The target was a YueH-like family protein from Staphylococcaceae.

Target sequence: MALLINKRFIDEGKTIDVYLFEALNNQIIIAIPDWFWSYQMAMTLDEETCFEAILMQLFVFKEEEEAESIASQLTDWIETYKKEKD

Starting nanobody, numbered sequentially along the chain: AVQLQASGGGFVQPGGSLRLSCAASGFTENIMIMGWFRQAPGKEREFVSAILFALDSPVYADSVKGRFTISRDNSKNTVYLQMNSLRAEDTATYYCAALSRIPGSSYSLYRYWGQGTQVTVSS

Modelled complex:
Amino acid sequence: MALLINKRFIDEGKTIDVYLFEALNNQIIIAIPDWFWSYQMAMTLDEETCFEAILMQLFVFKEEEEAESIASQLTDWIETYKKEKD
Amino acid sequence: AVQLQASGGGFVQPGGSLRLSCAASGFTENIMIMGWFRQAPGKEREFVSAILFALDSPVYADSVKGRFTISRDNSKNTVYLQMNSLRAEDTATYYCAALSRIPGSSYSLYRYWGQGTQVTVSS
Repeated sequence: MALLINKRFIDEGKTIDVYLFEALNNQIIIAIPDWFWSYQMAMTLDEETCFEAILMQLFVFKEEEEAESIASQLTDWIETYKKEKD
Repeated sequence: AVQLQASGGGFVQPGGSLRLSCAASGFTENIMIMGWFRQAPGKEREFVSAILFALDSPVYADSVKGRFTISRDNSKNTVYLQMNSLRAEDTATYYCAALSRIPGSSYSLYRYWGQGTQVTVSS
């Protein structure tokens, strides 16, 4: 497992660090330490399924519109990484 | 017209079980996610559980993990919520929700709600 990228966004006035790791078997891990949260998924998911999978995980602790916004941003970063890797 | 018909609510003692169902009809786009939210009087609506159709993958709120199980009928747009070991805190109106794709958008889904079914857990 290796750190691929570190990204940041602002949530309620706080800077939130996001870490993306590539793992074995073509997996990616999203880690957000400030939320004590991480999620692993296949890098082979298409963009829309990637978004929906992340969105469902965020429903556990984020309001619906907020979860949509965060899922969109995380998906954009993952998709950008996929394009640069090719 | 798009409809989500929720059923299976009722009165039960603590420790009891109920099974909710939600049938979806009238959708012209594929449903991507179906699930359940609940709202108790004087509280905000909270997420309970959902299943992503593309991956057949369930997610649960921490408060219901190990007690509730979401499932679906693969031949129908119908989901079920098996609620075991019910507690007074589970008392709420349970709303079925569905998310379908908005054509031409990667990151937006149409959101639909059912009318709700009452679950009451009391001695």

Nothing was measured in the laboratory: all structures and effects on binding were a model's predictions.

The first candidate combined two replacements in the binder, S to D at position 57 in CDR2 and S to N at position 106 in CDR3. It ranked about level with the starting design, and neither was kept. S57 had only grazed the target's M56, and D57 grazed M56 and Y39. S106 had brushed the target's E47, E48 and F51, while N106 brushed only E47. Both positions stayed on the fringe of the interface, which may be why these polar exchanges mattered little.

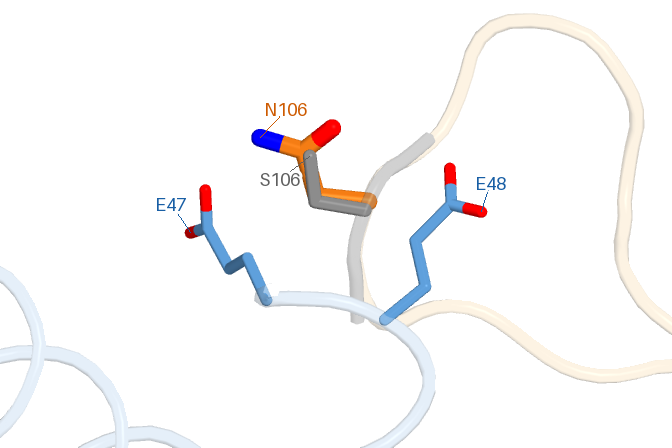
S to N at position 106 near target E47 and E48, with the old side chain gray, the new one orange and target residues blue. These views use one predicted model apiece and draw its polar contacts as dashes; the description keeps to bonds found in a majority of the models.

Replacing A with L at position 50, in CDR2, brought a large predicted loss. The alanine's methyl group had rested against the target's M56, and with leucine the model could not place the binder reliably. The space beside M56 probably had too little room for a longer, branched side chain.

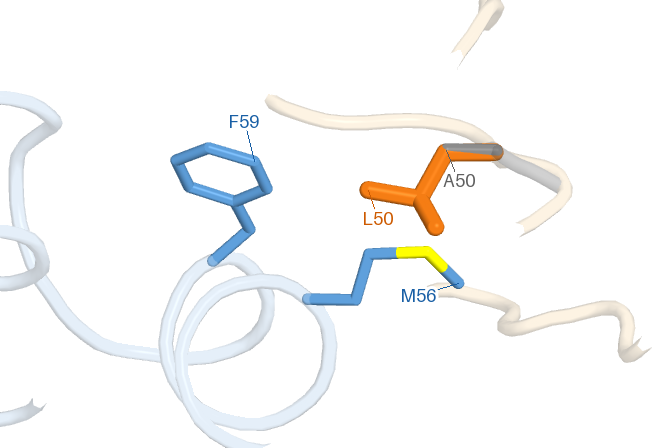
A to L at position 50, overlaid on the earlier design's pose, with target M56 and F59.

The next candidate changed S to T at position 57 and left predicted binding essentially unchanged. Threonine retained the hydroxyl and added a methyl group, yet it only skimmed the target's M56, as serine had. The binder's I33 picked up a contact with target E52, to no evident benefit, and the starting design remained the best so far.

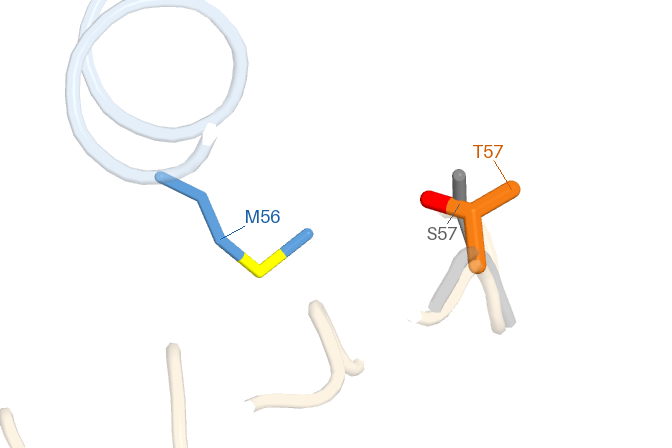
S to T at position 57, beside target M56.

With N replaced by L at position 30, in CDR1, the binder ranked higher and became the best design so far. Neither the polar asparagine nor the hydrophobic leucine made lasting contact with the target, so the contacts did not explain the gain. Later candidates all carried L30.

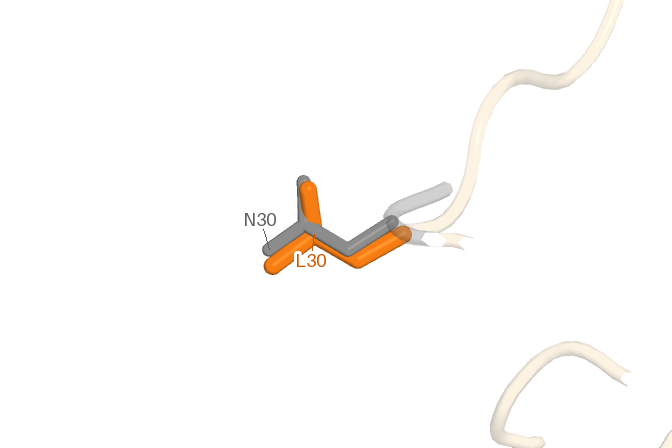
N to L at position 30, with no target residue near enough to draw.

Changing S to G at position 106 made the binder much less likely to bind, by the model. Serine's light touches on target E47, E48 and F51 disappeared, and the neighbouring Y107 stopped packing on target D76, although the binder's L109 reached target E68. Glycine allows a backbone many more conformations, so it may have loosened the stretch of CDR3 that positioned Y107.

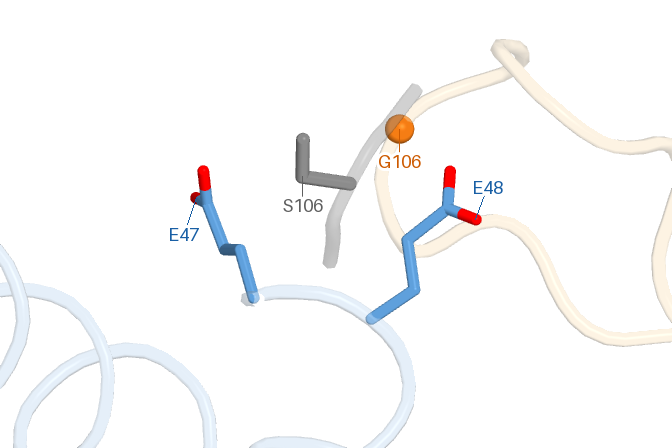
S to G at position 106, near target E47 and E48.

Another candidate paired L to W at position 55 in CDR2 with L to M at position 99 in CDR3. It was a far poorer predicted binder. L55 had nestled against the target's L45 and T49, and L99 against its F59, but the variant had no dependable bound arrangement. The bulky tryptophan, the more flexible methionine or both could have been responsible.

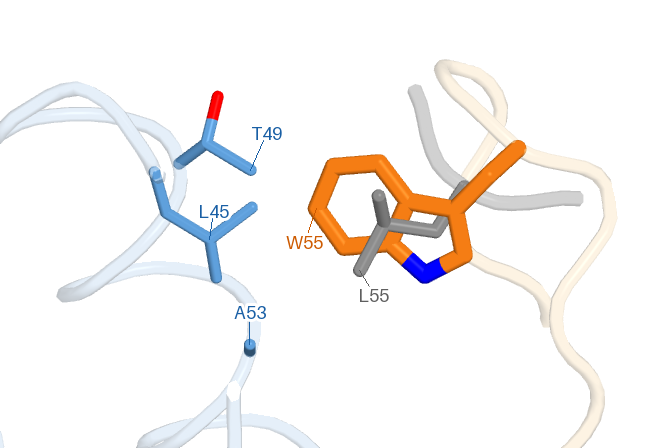
L to W at position 55, overlaid on the earlier design's pose, with target L45, T49 and A53.

The replacement of I with W at position 51, in CDR2, ranked far lower than the best design so far. Isoleucine had hardly touched the target's M56, yet tryptophan left the model unsure where the binder sat. In nanobodies this side chain usually points into the fold, so a large ring may have disturbed the strand carrying A50 and L52, both of which packed on the target.

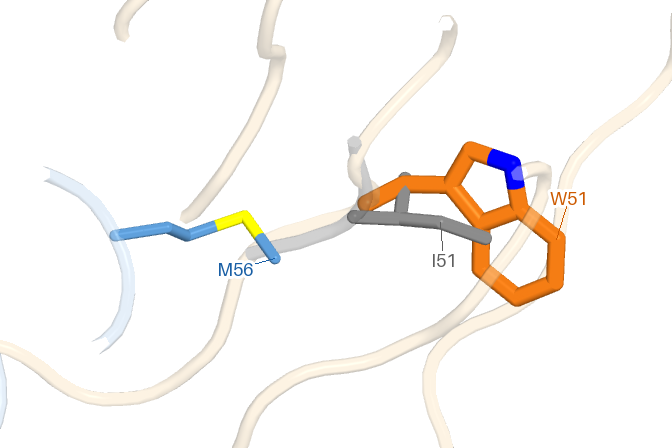
I to W at position 51, overlaid on the earlier design's pose, with target M56.

Exchanging Y for T at position 107, in CDR3, produced a large predicted loss. The tyrosine had hydrogen-bonded to the target's E47 and lain across E47, F51, S72, T75 and D76. With threonine, no convincing complex emerged. Although it also has a hydroxyl, threonine presumably lacked the reach and broad face needed to span these helical residues.

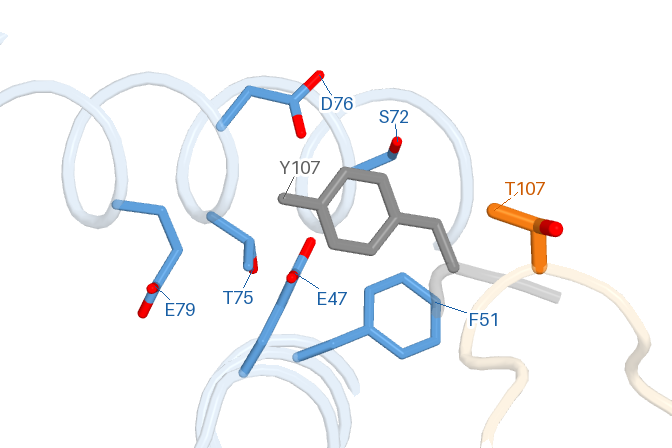
Y to T at position 107, with target E47, F51, S72, T75, D76 and E79.

When V became W at position 59, in CDR2, the candidate ranked far lower. Valine had packed against the target's M56, whereas the tryptophan variant could not be positioned with confidence. The binder's I33, A50 and L52 also gathered around that methionine, so there was probably no space for so large a ring.

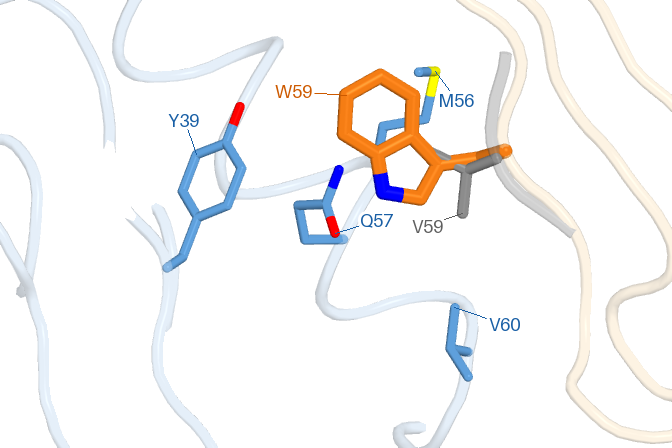
V to W at position 59, overlaid on the earlier design's pose, with target Y39, M56, Q57 and V60.

A change from R to H at position 101, in CDR3, gave a poorer predicted binder. Arginine had lain along the target's E48 and formed a salt bridge with E52, while histidine offered only a hydrogen bond to E48. Being shorter and mostly uncharged at neutral pH, histidine was likely a weaker match for this acidic patch.

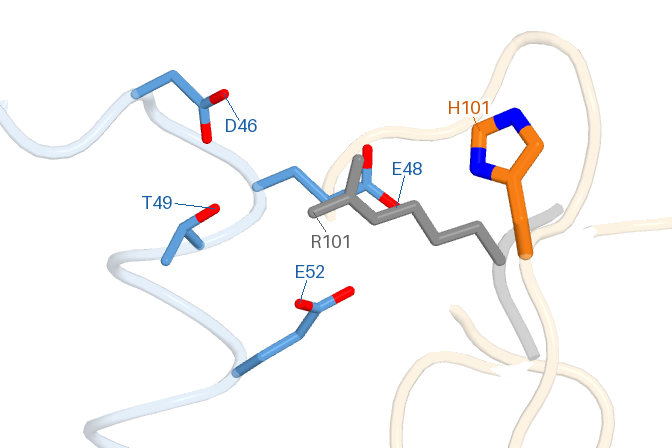
R to H at position 101, with target D46, E48, T49 and E52.

Replacing R with Y at position 111, also in CDR3, was a predicted gain, and this candidate became the best design so far. Arginine had made a salt bridge with the target's E68. Tyrosine hydrogen-bonded to the same glutamate and packed against target F59, E64 and E68. The ring's added packing seemed to outweigh the lost charge pairing, a reminder that an acidic surface does not need a positive partner at every position.

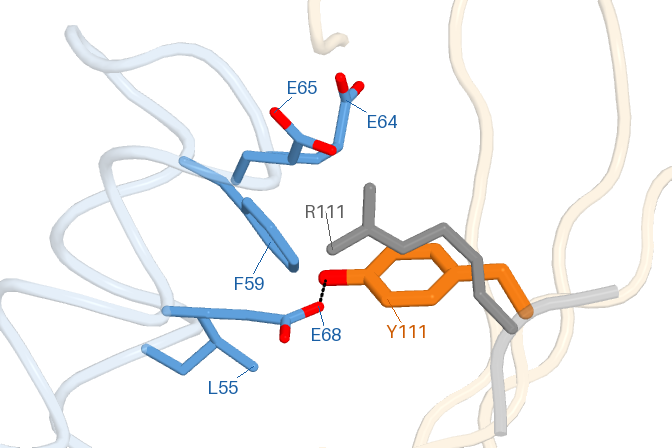
R to Y at position 111, with target L55, F59, E64, E65 and E68.

A to L at position 50 was then tried with Y111 present, and it ranked far lower. This time the model did place the binder, with leucine touching target F59 as well as M56, and new contacts formed from V59 to target V60 and from L109 to target E68. However, the binder's framework lost its hold on target E64, both the packing by F37 and the salt bridge from R45. Leucine's bulk may have shifted the whole binder, at a cost that the local gains could not repay.

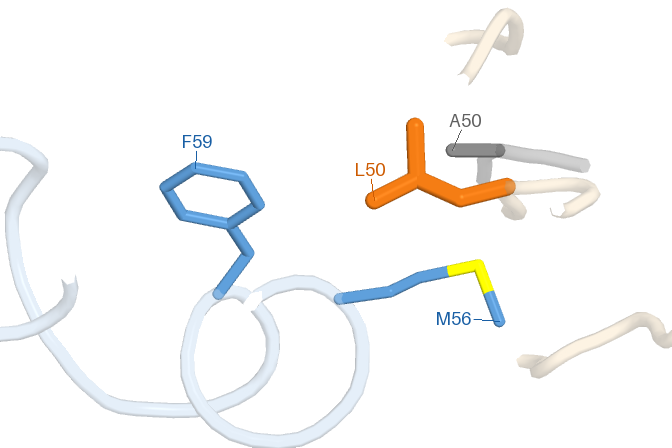
A to L at position 50, beside target M56 and F59.

A candidate with L changed to F at position 55 was much less likely to bind, by the model. Leucine had fitted against the target's L45 and T49, but phenylalanine yielded no trustworthy pose. This site appeared to suit an aliphatic side chain better than a rigid ring, which was also consistent with the earlier pair containing W55.

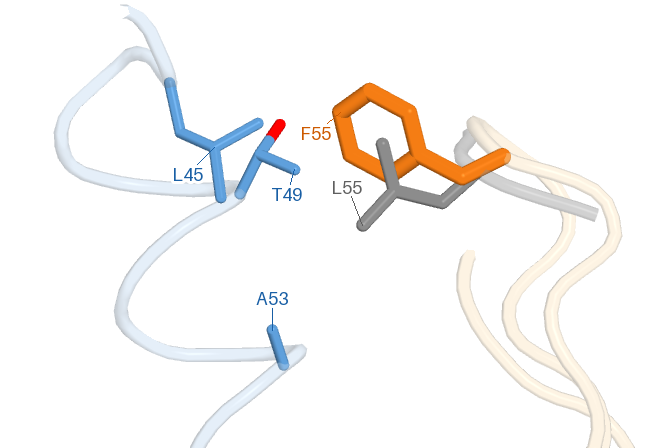
L to F at position 55, overlaid on the earlier design's pose, with target L45, T49 and A53.

Turning Y to I at position 107 led to a predicted loss. Tyrosine's hydrogen bond to target E47 and its packing on E47, F51, S72 and T75 vanished, and isoleucine found no stable partner. Elsewhere the binder's V59 and L109 gained contacts, while F37 stopped packing on target E64 and R101 on target E48. Taken with the threonine result, this suggested that neither a hydroxyl nor a hydrophobic group on a shorter side chain could stand in for tyrosine.

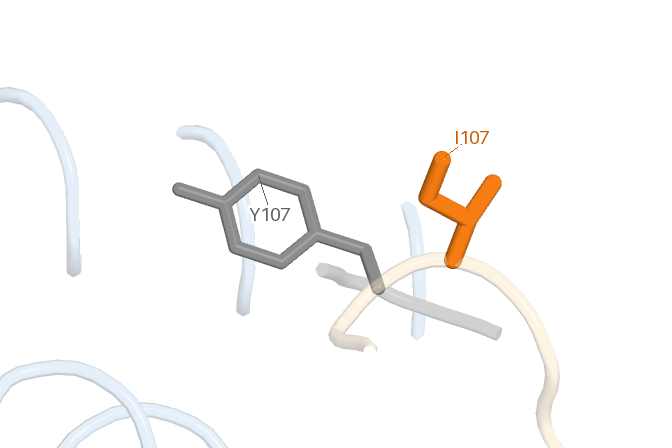
Y to I at position 107, with the old binder overlaid on the new pose and no target residue near enough to draw.

With P changed to T at position 58, in CDR2, the candidate was a better predicted binder and took over as the best design so far. Proline had lightly touched the target's M56, and threonine lightly touched both M56 and Q57. The adjacent V59 now packed on target Q57 too. Removing proline's backbone constraint may have let this segment settle more closely against the target's helix.

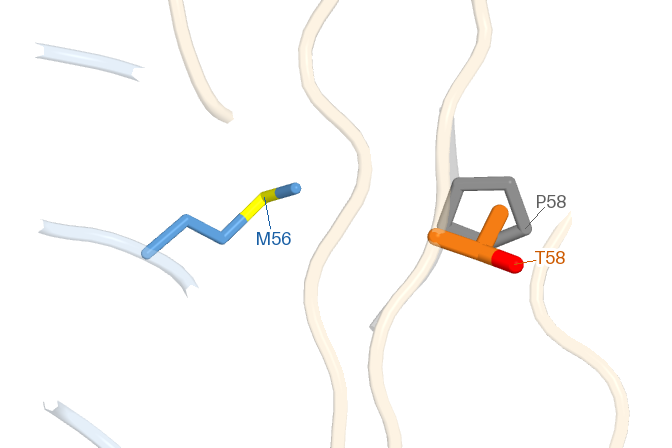
P to T at position 58, near target M56.

The next candidate carried M to A at position 32 in CDR1 and S to P at position 106 in CDR3. It ranked higher, and both replacements passed into the best design so far. Alanine preserved methionine's contact with target E52 using a much smaller side chain. Proline packed on target E48, where serine had only brushed E48 and F51. A stiffer loop would fit the loss seen with glycine and the lack of change in the pair containing asparagine, but neither new replacement was tested alone, so neither could be given the credit.

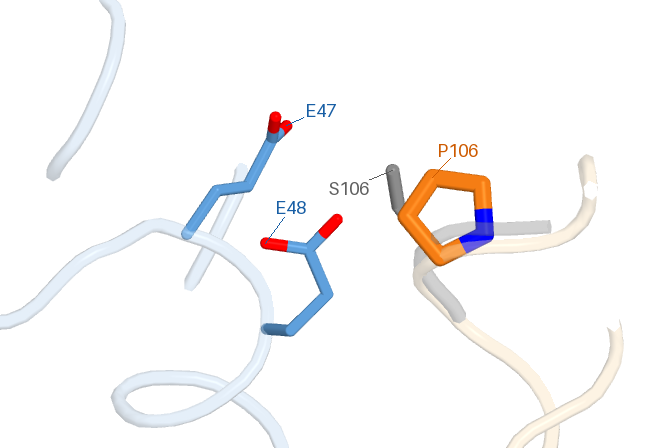
S to P at position 106, near target E47 and E48.

Changing S to N at position 108, in CDR3, made no appreciable difference to the ranking and was not carried forward. Serine had made glancing contact with the target's F51 and E68, and asparagine did so only with F51. Neither polar side chain seemed to contribute much to the interface.

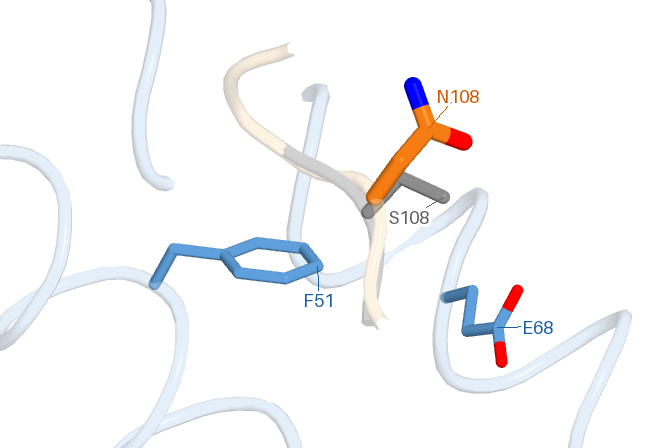
S to N at position 108, near target F51 and E68.

The replacement of I with Y at position 33, in CDR1, caused a large predicted loss. Isoleucine had sat against the target's E52 and M56, whereas tyrosine lay against F59 instead. The binder's R101 gained a salt bridge with target E48, but F37 lost its contact with target E64. The ring probably could not fit where isoleucine had been and unsettled the surrounding packing.

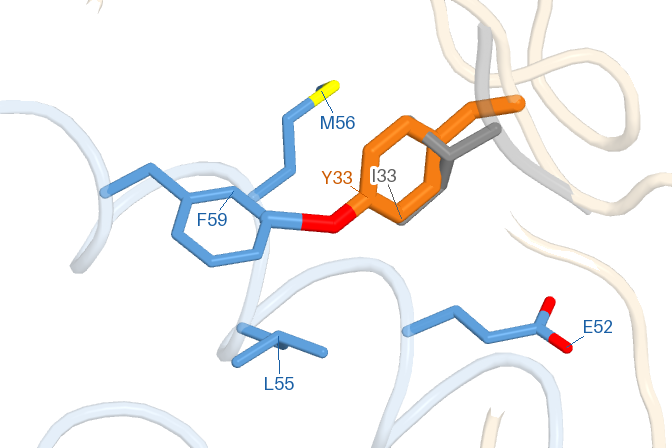
I to Y at position 33, with target E52, L55, M56 and F59.

The best design overall combined N to L at position 30, M to A at position 32, P to T at position 58, S to P at position 106 and R to Y at position 111. It ranked far higher than the starting nanobody, and its interface was predicted with confidence.

Final sequence: AVQLQASGGGFVQPGGSLRLSCAASGFTELIAIMGWFRQAPGKEREFVSAILFALDSTVYADSVKGRFTISRDNSKNTVYLQMNSLRAEDTATYYCAALSRIPGSPYSLYYYWGQGTQVTVSS

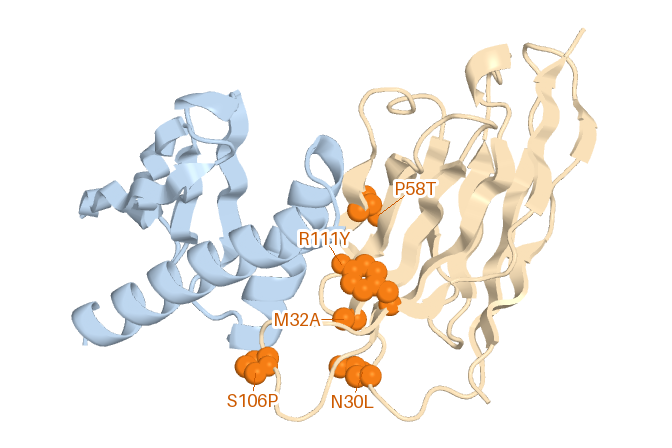
The whole final complex, with the target pale blue, the binder pale orange and side chains that differ from the start as orange spheres.

Against this target, the predictions favored compact aliphatic side chains along the helix bearing its E52, M56 and F59. The binder's I33, A50, L52 and V59 surrounded target M56, while L55 covered target L45 and T49 and L99 met target F59. The framework took part as well, with F47 on target F59 and V60, and F37 and R45 holding target E64, though these residues were never varied.

In CDR3, the model preferred a long, positive side chain at 101 to pair with target E52, and a tyrosine at 107 to hydrogen-bond with target E47 and span the surface from F51 to D76. It also preferred tyrosine at 111, whose packing on target F59 and E64 persisted in the final design even though its hydrogen bond did not. Leucine at 30, threonine at 58, and alanine at 32 together with proline at 106 were also favored.

The predictions argued against bulkier side chains at binder positions 33, 50, 51, 55 and 59, histidine at 101, glycine at 106 and shorter side chains at 107. New contacts alone were a poor guide, since the candidates that gained some while loosening the framework's hold on target E64 all ranked lower.